Designing a nanobody against an archaeal tRNA-binding protein

A phenylalanine on a strand, just ahead of a turn crowded with charged side chains, marks the site considered here on a tRNA-binding protein from a Nitrososphaerota archaeon.

Target sequence: MSLSFAEFAKVEMRVGKIVEIDDIPQARNPMYKLKIDLGPLGVKQCVGGVKSHYTRTQLLGRQVVVVVNLQPKSVAGVTSECMMLAAFDEKDIALLTPDREMPLGTKVA

Starting nanobody (VHH) sequence: EVQLVESGGGVVQPGGSLRLSCAASGFTFSRTLMYWYRQAAGIERELIARIRVDGTAYYVDSVKGRFTISRDNSENTMYLQMNSLRAEDTGLYYCAKFQPSPELFGLHIWGQGTLVTVSS

Backbone model:
Amino acid sequence: MSLSFAEFAKVEMRVGKIVEIDDIPQARNPMYKLKIDLGPLGVKQCVGGVKSHYTRTQLLGRQVVVVVNLQPKSVAGVTSECMMLAAFDEKDIALLTPDREMPLGTKVA
Amino acid sequence: EVQLVESGGGVVQPGGSLRLSCAASGFTFSRTLMYWYRQAAGIERELIARIRVDGTAYYVDSVKGRFTISRDNSENTMYLQMNSLRAEDTGLYYCAKFQPSPELFGLHIWGQGTLVTVSS
Repeated sequence: MSLSFAEFAKVEMRVGKIVEIDDIPQARNPMYKLKIDLGPLGVKQCVGGVKSHYTRTQLLGRQVVVVVNLQPKSVAGVTSECMMLAAFDEKDIALLTPDREMPLGTKVA
Repeated sequence: EVQLVESGGGVVQPGGSLRLSCAASGFTFSRTLMYWYRQAAGIERELIARIRVDGTAYYVDSVKGRFTISRDNSENTMYLQMNSLRAEDTGLYYCAKFQPSPELFGLHIWGQGTLVTVSS
């Protein structure tokens, strides 16, 4: 099954930076509440299930690739406004990051 | 269906040792990242150790040198050897398996827990 470019182009992805990290004490799963600075697009909050594999020190200040045009939803009582991209399988989670630092809000394709 | 059953908890004096077991079924244990967590009263569950399929272990600082995580893929069992136990190690100990999720990534499936009490 193939995807048209027009369908792909609906997904808006940008470079962001994690600037705040909080626990979600009520969550049963190991998740963080994150504030992501997207430069001209402002700061968005998202929830990421990366706590089992990443410490706060590893996350704070890290550039990430973010889908910014998802409908907001509630996760464990926290509003999630975006989604970080990661490679993952049964063994690991690896957040996607630019291989060089980029200006915040830079388009990804 | 996935099942994780912890055992080996009990009451022990400070300085003592316990060995916890986690019997796993309903998934391919030998290909799955596994964890031990603990929960003291009034505190959220905290990761204490994880073990990759190749046996590579990670420990949080508070247990390094005292706890050893291991796995026996032929028995579908994970272990936690706890030595030099302290009062602050008291809590409910859970094993968990990594459950990937496309949207949230790192969800877990949990066992019911086994109680460890360190008291004199």

Every structure and outcome here is computed rather than measured, with each effect judged by how a predicted interface rates. Numbering runs sequentially along each chain and follows no antibody scheme.

In the starting model, the binder's third recognition loop, CDR3, lies across that phenylalanine, target Phe88, and reaches the backbone of target Gly49. CDR1 and CDR2 meet target Ser52 and the charged turn at Glu90, Lys91 and Asp92. All substitutions are in the binder, and each mutant is compared with the parent sequence, meaning the best design so far.

1. Problem: What follows from serine in place of Arg31 in CDR1 and leucine in place of Phe98 in CDR3? Solution: The mutant outperforms the parent sequence in silico, and both substitutions carry forward. Phe98 lies against target His53, Asp89, Glu90, Asp92 and Ile93, whereas leucine keeps only Ile93. Position 31 remains peripheral. Binder Tyr35 gains a hydrogen bond to target His53. A smaller side chain may fit better beside the charged turn, but neither substitution is tested alone.

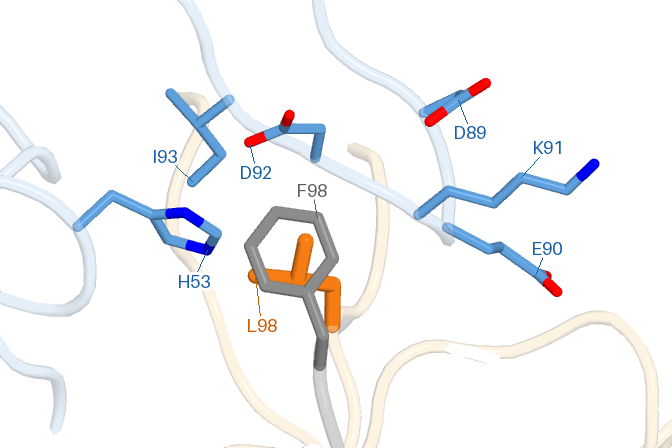
Leucine in place of Phe98 near target His53, Glu90 and Ile93, with the old side chain gray, the new one orange and target residues blue. Only one of the repeated predictions is pictured each time, with dashes for its possible hydrogen bonds; some don't hold up in repeat predictions, and the text doesn't count them.

2. Problem: How does the binder fare with glutamine in place of Tyr35 in CDR1 and leucine in place of Gly106 in CDR3? Solution: It underperforms badly in silico. In the parent sequence, Tyr35 rests on target Ser52 and hydrogen-bonds to His53, while Gly106 skims target Asn29, Pro30, Gly49 and Ile93. The mutant cannot be placed reliably, so the lost ring, the added bulk or both could be responsible.

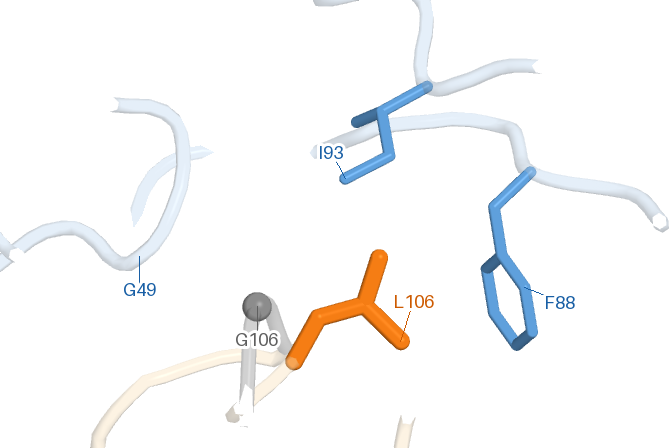
Leucine in place of Gly106, with target Gly49, Phe88 and Ile93.

3. Problem: What does tryptophan in place of Phe105 do in CDR3? Solution: The mutant runs about level in silico and is not kept. The larger ring retains target Gly49, Val50, Ala86, Phe88 and Ile93 and adds Met84 and Leu95, while binder Tyr35 loses its hydrogen bond. This hydrophobic patch appears to accept either aromatic ring without rewarding the extra surface.

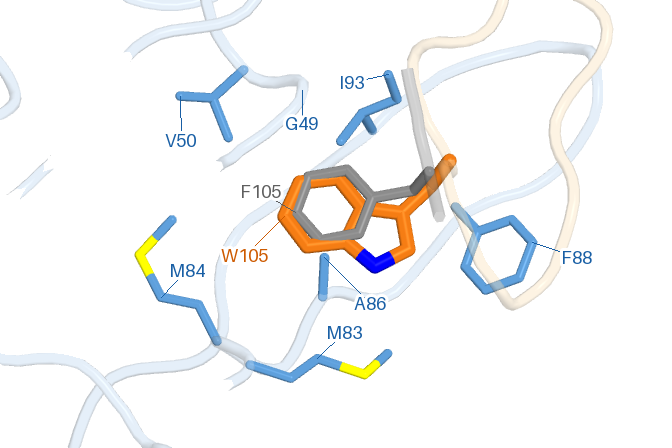
Tryptophan in place of Phe105, with target Val50, Met84, Ala86, Phe88 and Ile93.

4. Problem: What comes of histidine in place of Thr32 in CDR1 and tyrosine in place of Gly106 in CDR3? Solution: In silico, the pair underperforms by a wide margin. Thr32 only brushes target Glu90, and Gly106 also makes light contact, yet the mutant has no dependable docked arrangement. Lightly touching positions may still have little room, although the two effects cannot be separated here.

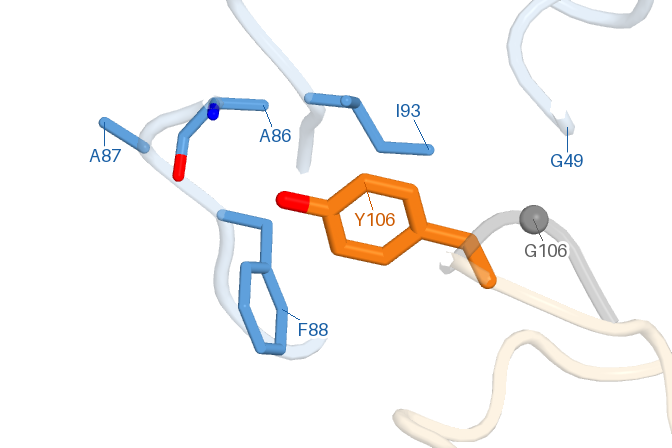
Tyrosine in place of Gly106, with target Gly49, Ala86, Phe88 and Ile93.

5. Problem: What happens with threonine in place of Gly106 alone? Solution: This mutant greatly underperforms in silico. Glycine's glancing approach to target Gly49 gives way to a complex too uncertain to interpret. Since one modest side chain is enough, the loop probably needs either glycine's small size or the unusual backbone angles it permits.

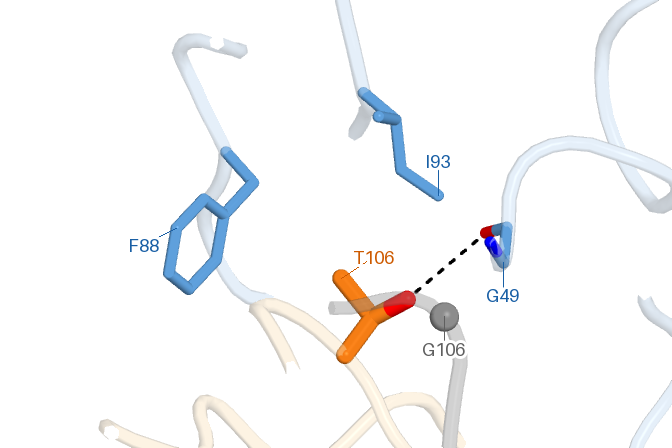
Threonine in place of Gly106, with target Gly49, Phe88 and Ile93.

6. Problem: How does aspartate in place of Glu103 in CDR3 compare? Solution: It outperforms in silico and becomes part of the parent sequence. Glutamate, though paired with target Lys73 in the starting model, only grazes Lys73 and Met83 just before this substitution. Aspartate forms the salt bridge, plausibly because its shorter chain holds the same charge in a better position. Binder Leu33 and Val53 also regain contact with target His53 and Lys91, respectively.

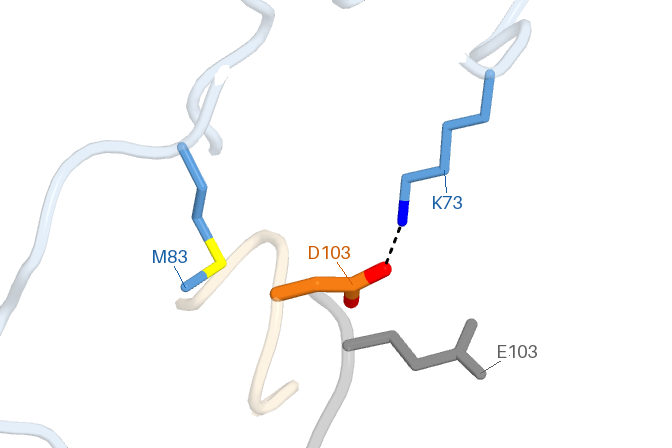
Aspartate in place of Glu103, with target Lys73 and Met83.

7. Problem: What is the effect of tryptophan in place of Val53 in CDR2? Solution: Performance in silico is essentially unchanged, so valine stays. Both side chains lean on target Lys91, suggesting that a small nonpolar group is enough there. New hydrogen bonds elsewhere, including one from binder Ser31 to target Glu90, bring no net advantage.

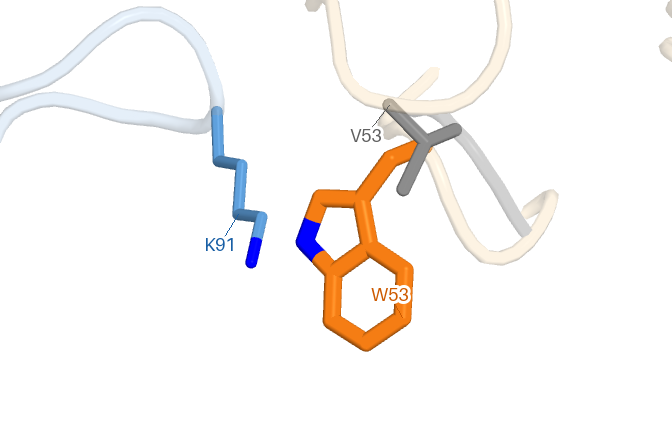
Tryptophan in place of Val53, with target Lys91.

8. Problem: How does phenylalanine in place of Leu104 in CDR3 turn out? Solution: The mutant underperforms in silico. Leucine nestles against target Met31, Val47 and Val75. Phenylalanine keeps target Met31 but trades both valines for Asn29 and Gly49, and neighboring binder Phe105 loses target Met84 and Leu85. Both side chains are hydrophobic, so the likely difference is shape, with branched leucine fitting better than a flat ring.

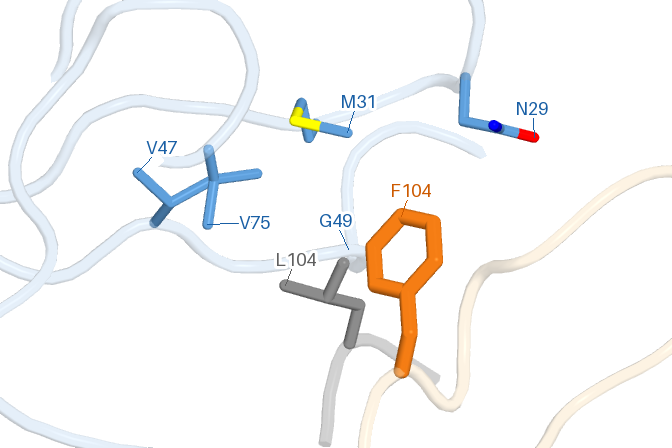
Phenylalanine in place of Leu104, with target Asn29, Met31, Val47 and Val75.

9. Problem: What results from asparagine in place of Tyr35 in CDR1 and tryptophan in place of Asp103 in CDR3? Solution: The combination underperforms severely in silico. It removes both the ring that covers target Ser52 and His53 and the charge that pairs with target Lys73. No trustworthy placement emerges, and either loss could matter.

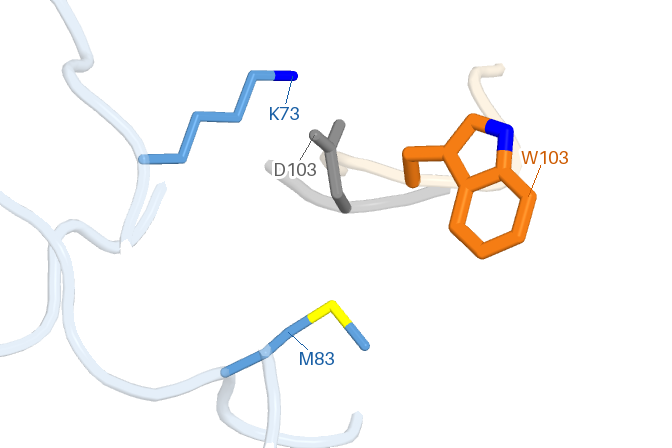
Tryptophan in place of Asp103, with target Lys73 and Met83.

10. Problem: What does arginine in place of Leu98 do in CDR3? Solution: It underperforms the parent sequence in silico. Leucine sits against target Glu90, Asp92 and Ile93, while arginine keeps Ile93 and hydrogen-bonds to the target backbone at Asp89 and Asp92. However, binder Leu104 loses target Val75 and its backbone bond to Gly49. Accommodating the long cation at this acidic turn may displace the rest of the loop.

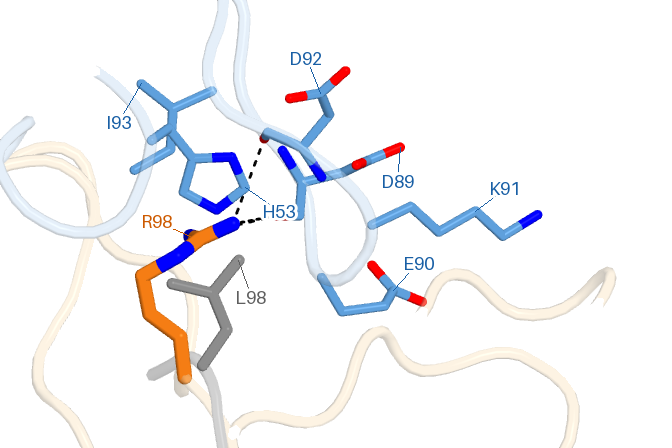
Arginine in place of Leu98, with target Asp89, Glu90, Asp92 and Ile93.

11. Problem: How does a mutant with aspartate in place of Leu33 in CDR1 and methionine in place of Gly106 in CDR3 perform? Solution: In silico it underperforms heavily. Leu33 normally touches target His53 and Lys91 and bonds to the Glu90 backbone, while Gly106 in this parent sequence bonds to the target Gly49 backbone. The mutant's position is unresolved. An acid near Glu90 may be repelled, but losing glycine could suffice, as mutant 5 suggests.

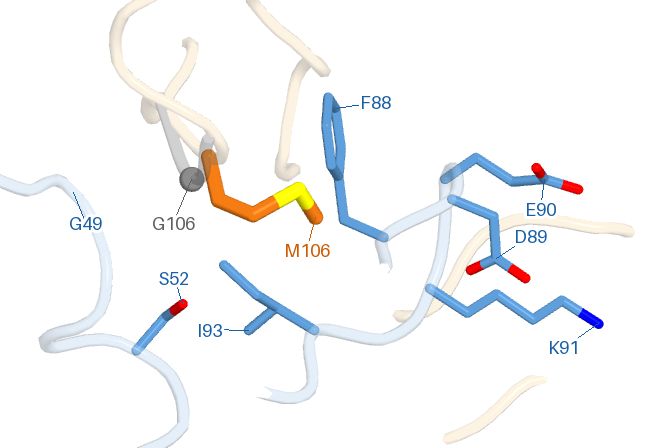
Methionine in place of Gly106, with target Gly49, Ser52, Phe88 and Ile93.

12. Problem: Within CDR3, what follows from leucine in place of Phe105 and aspartate in place of Gly106? Solution: The pair underperforms in silico. Position 105 leaves target Met84, Leu85, Ala86, Phe88 and Ile93 for Met31, Val47 and Val75, the patch ordinarily filled by binder Leu104. Asp106 meets target Asn29 and lacks glycine's backbone bond to Gly49. The loop seems to have slipped along the surface, through either substitution or both.

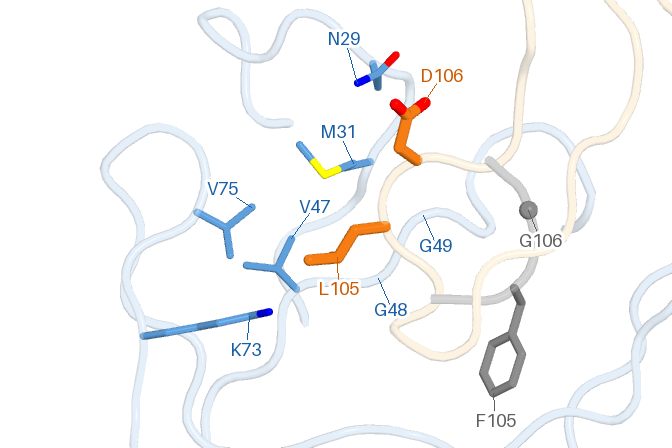
Leucine in place of Phe105 and aspartate in place of Gly106, with the old binder laid onto the new pose beside target Asn29, Met31, Val47, Gly49 and Val75.

13. Problem: What happens with arginine in place of Ser31 in CDR1 and serine in place of Leu107 in CDR3? Solution: This mutant underperforms in silico. Where Ser31 makes only faint contact, arginine brings a positive charge near target Lys91. Ser107 gives up most of leucine's contact with target Asn29, and binder Leu104 loses its backbone bond to target Gly49. Repulsion and a less supported loop are both plausible causes.

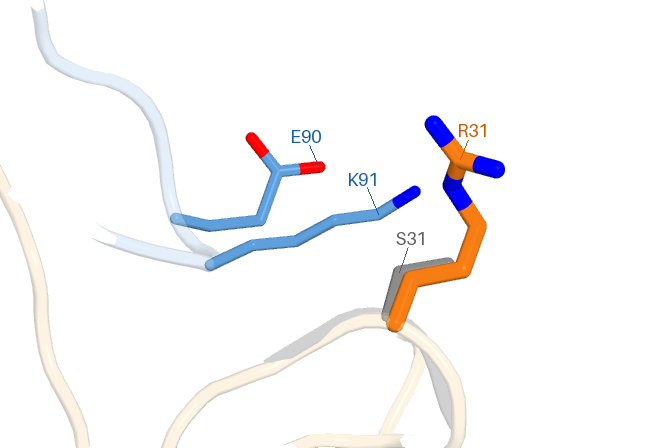
Arginine in place of Ser31, with target Glu90 and Lys91.

14. Problem: What comes of histidine in place of Arg50 in CDR2 and asparagine in place of Leu104 in CDR3? Solution: The result underperforms sharply in silico. Histidine loses arginine's hydrogen bond to the target Ser52 backbone and its contact with His53. Polar asparagine gives up leucine's packing against target Met31, Val47 and Val75, along with the Gly49 backbone bond. Separate anchors seem to loosen together, and their shares of the cost are unknown.

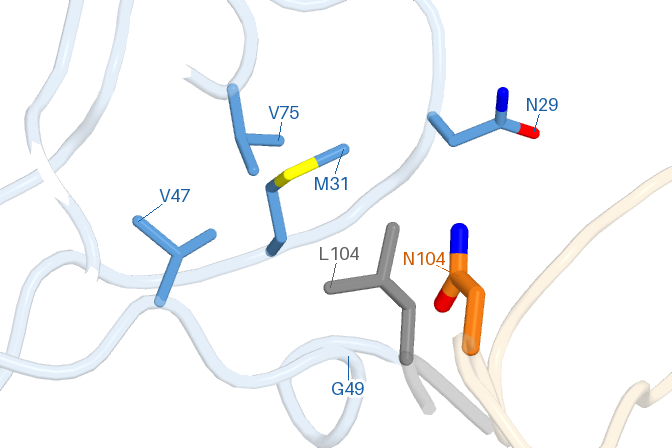
Asparagine in place of Leu104, with target Met31, Val47, Gly49 and Val75.

15. Problem: How does arginine in place of Ser31 fare alongside asparagine in place of Ser101 in CDR3? Solution: The mutant roughly matches the parent sequence in silico and is set aside. Unlike serine, Arg31 forms a salt bridge with target Glu90, but it also approaches Lys91, so attraction and repulsion may cancel. Position 101 hardly reaches target Phe88 with either side chain.

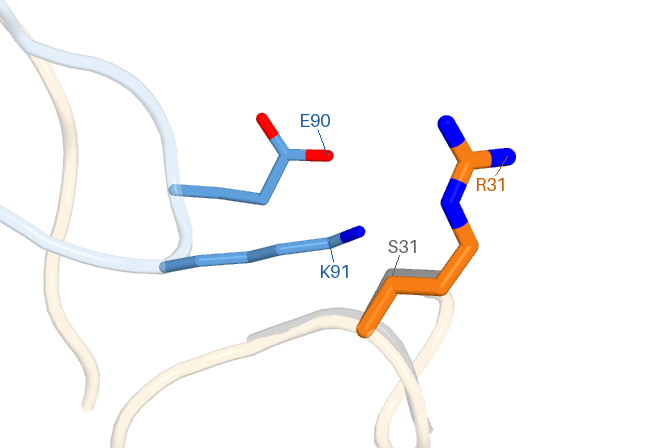
Arginine in place of Ser31, beside target Glu90 and Lys91.

16. Problem: What is the effect of serine in place of Thr32 in CDR1 and isoleucine in place of Pro100 in CDR3? Solution: Together they greatly underperform in silico. Position 32 stays at the edge of target Glu90. Isoleucine keeps proline's contacts with target Phe88 and Asp89 but exchanges Glu90 for Ile93, while binder Leu33 and Arg50 lose target His53. Proline's rigid ring may set the loop's shape, though this pair does not isolate it.

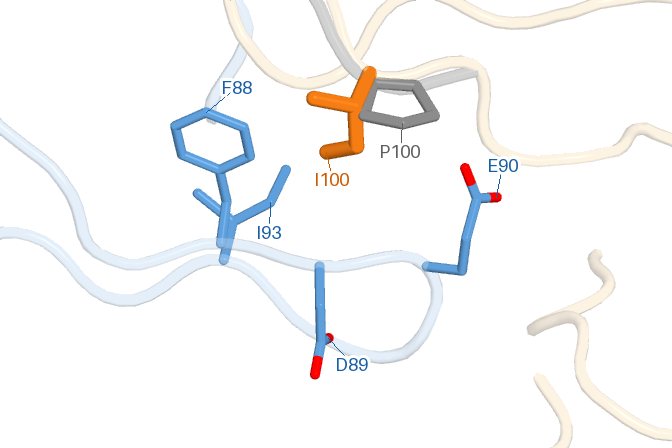
Isoleucine in place of Pro100, with target Phe88, Asp89, Glu90 and Ile93.

17. Problem: What results from arginine in place of Ser31 with glutamate in place of Phe105? Solution: The mutant underperforms in silico. Arg31 again nears target Lys91. Glutamate hydrogen-bonds to the target Gly49 backbone and touches Val50 and Ile93, but abandons Met84, Leu85, Ala86 and Phe88. Because Arg31 is tolerated in mutant 15, trading a ring for a charge at this hydrophobic patch is the likelier cause.

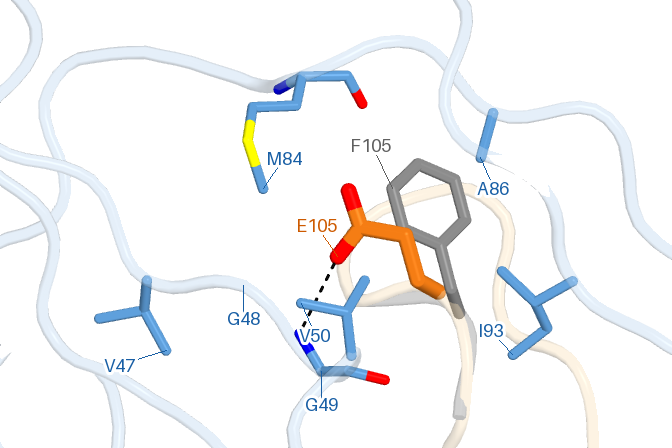
Glutamate in place of Phe105, with target Gly49, Val50, Met84, Ala86 and Ile93.

18. Problem: How does CDR3 respond to aspartate in place of Ser101 and serine in place of Leu107? Solution: In silico, the mutant underperforms. Position 101 still only brushes target Phe88, while position 107 again loses its packing against target Asn29. Binder Leu33, Tyr35 and Arg50 stop packing against target His53, although Tyr35 gains a hydrogen bond to it. The parallel with mutant 13 points toward a role for Leu107 without proving one.

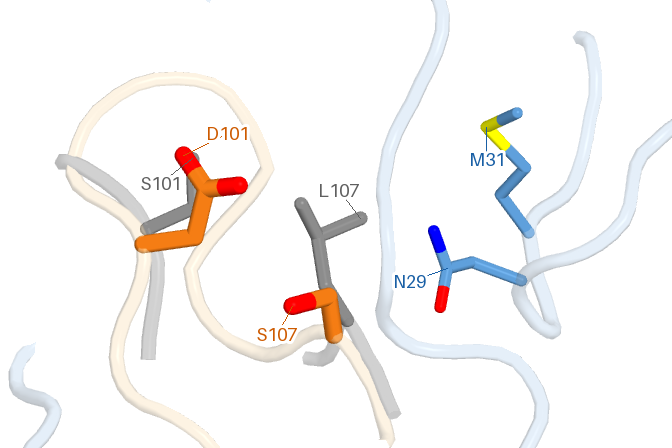
Serine in place of Leu107 and aspartate in place of Ser101, with target Asn29 and Met31.

19. Problem: What do tyrosine in place of Pro102 and arginine in place of Leu104 do in CDR3? Solution: They underperform by a large margin in silico. Proline lightly touches target Met83 and Phe88, whereas tyrosine finds no consistent partner. Arginine loses leucine's hydrophobic packing and backbone bond, merely grazing target Val75 and Phe88. A charge probably suits this patch poorly, and removing proline may also reshape the loop.

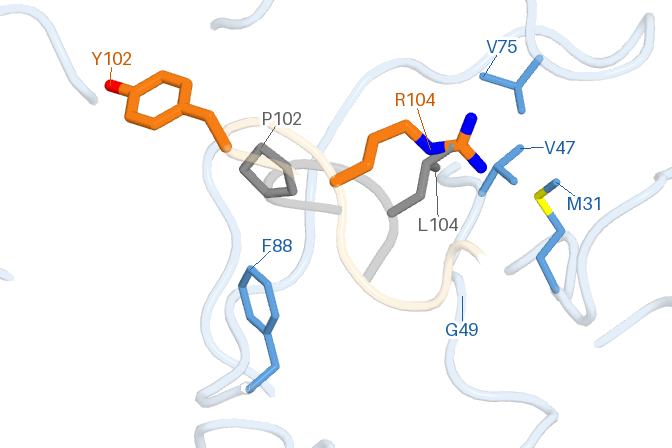
Arginine in place of Leu104 and tyrosine in place of Pro102, with target Met31, Val47, Gly49, Val75 and Phe88.

The best design is mutant 6, which carries serine in place of Arg31, leucine in place of Phe98 and aspartate in place of Glu103. It far outperforms the starting nanobody in silico, and its interface is predicted with moderate confidence.

Final sequence: EVQLVESGGGVVQPGGSLRLSCAASGFTFSSTLMYWYRQAAGIERELIARIRVDGTAYYVDSVKGRFTISRDNSENTMYLQMNSLRAEDTGLYYCAKLQPSPDLFGLHIWGQGTLVTVSS

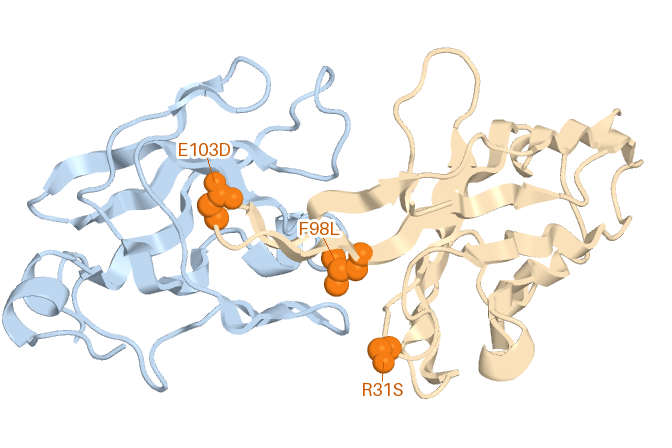
The whole final complex, with the target pale blue, the binder pale orange and side chains that differ from the start shown as orange spheres.

Against this target, the predictions favor an interface carried by CDR3. Binder position 104 does best with leucine against target Met31, Val47 and Val75, and position 105 with an aromatic ring over target Met84, Ala86, Phe88 and Ile93. Glycine is favored at binder position 106, where it joins Leu104 in bonding to the target Gly49 backbone, and a short acid at position 103 pairs with target Lys73.

With less certainty, since the evidence comes mostly from paired substitutions, the predictions favor binder Leu98 and Pro100 beside the charged turn and Leu107 against target Asn29. The same holds for binder Leu33, Tyr35 and Arg50 around target Ser52 and His53. In the binder, they argue against any side chain at 106, an aromatic or polar residue at 104, a charge at 105 and arginine at 98. Above all, they favor preserving the close fit of CDR3 over adding contacts that disturb it.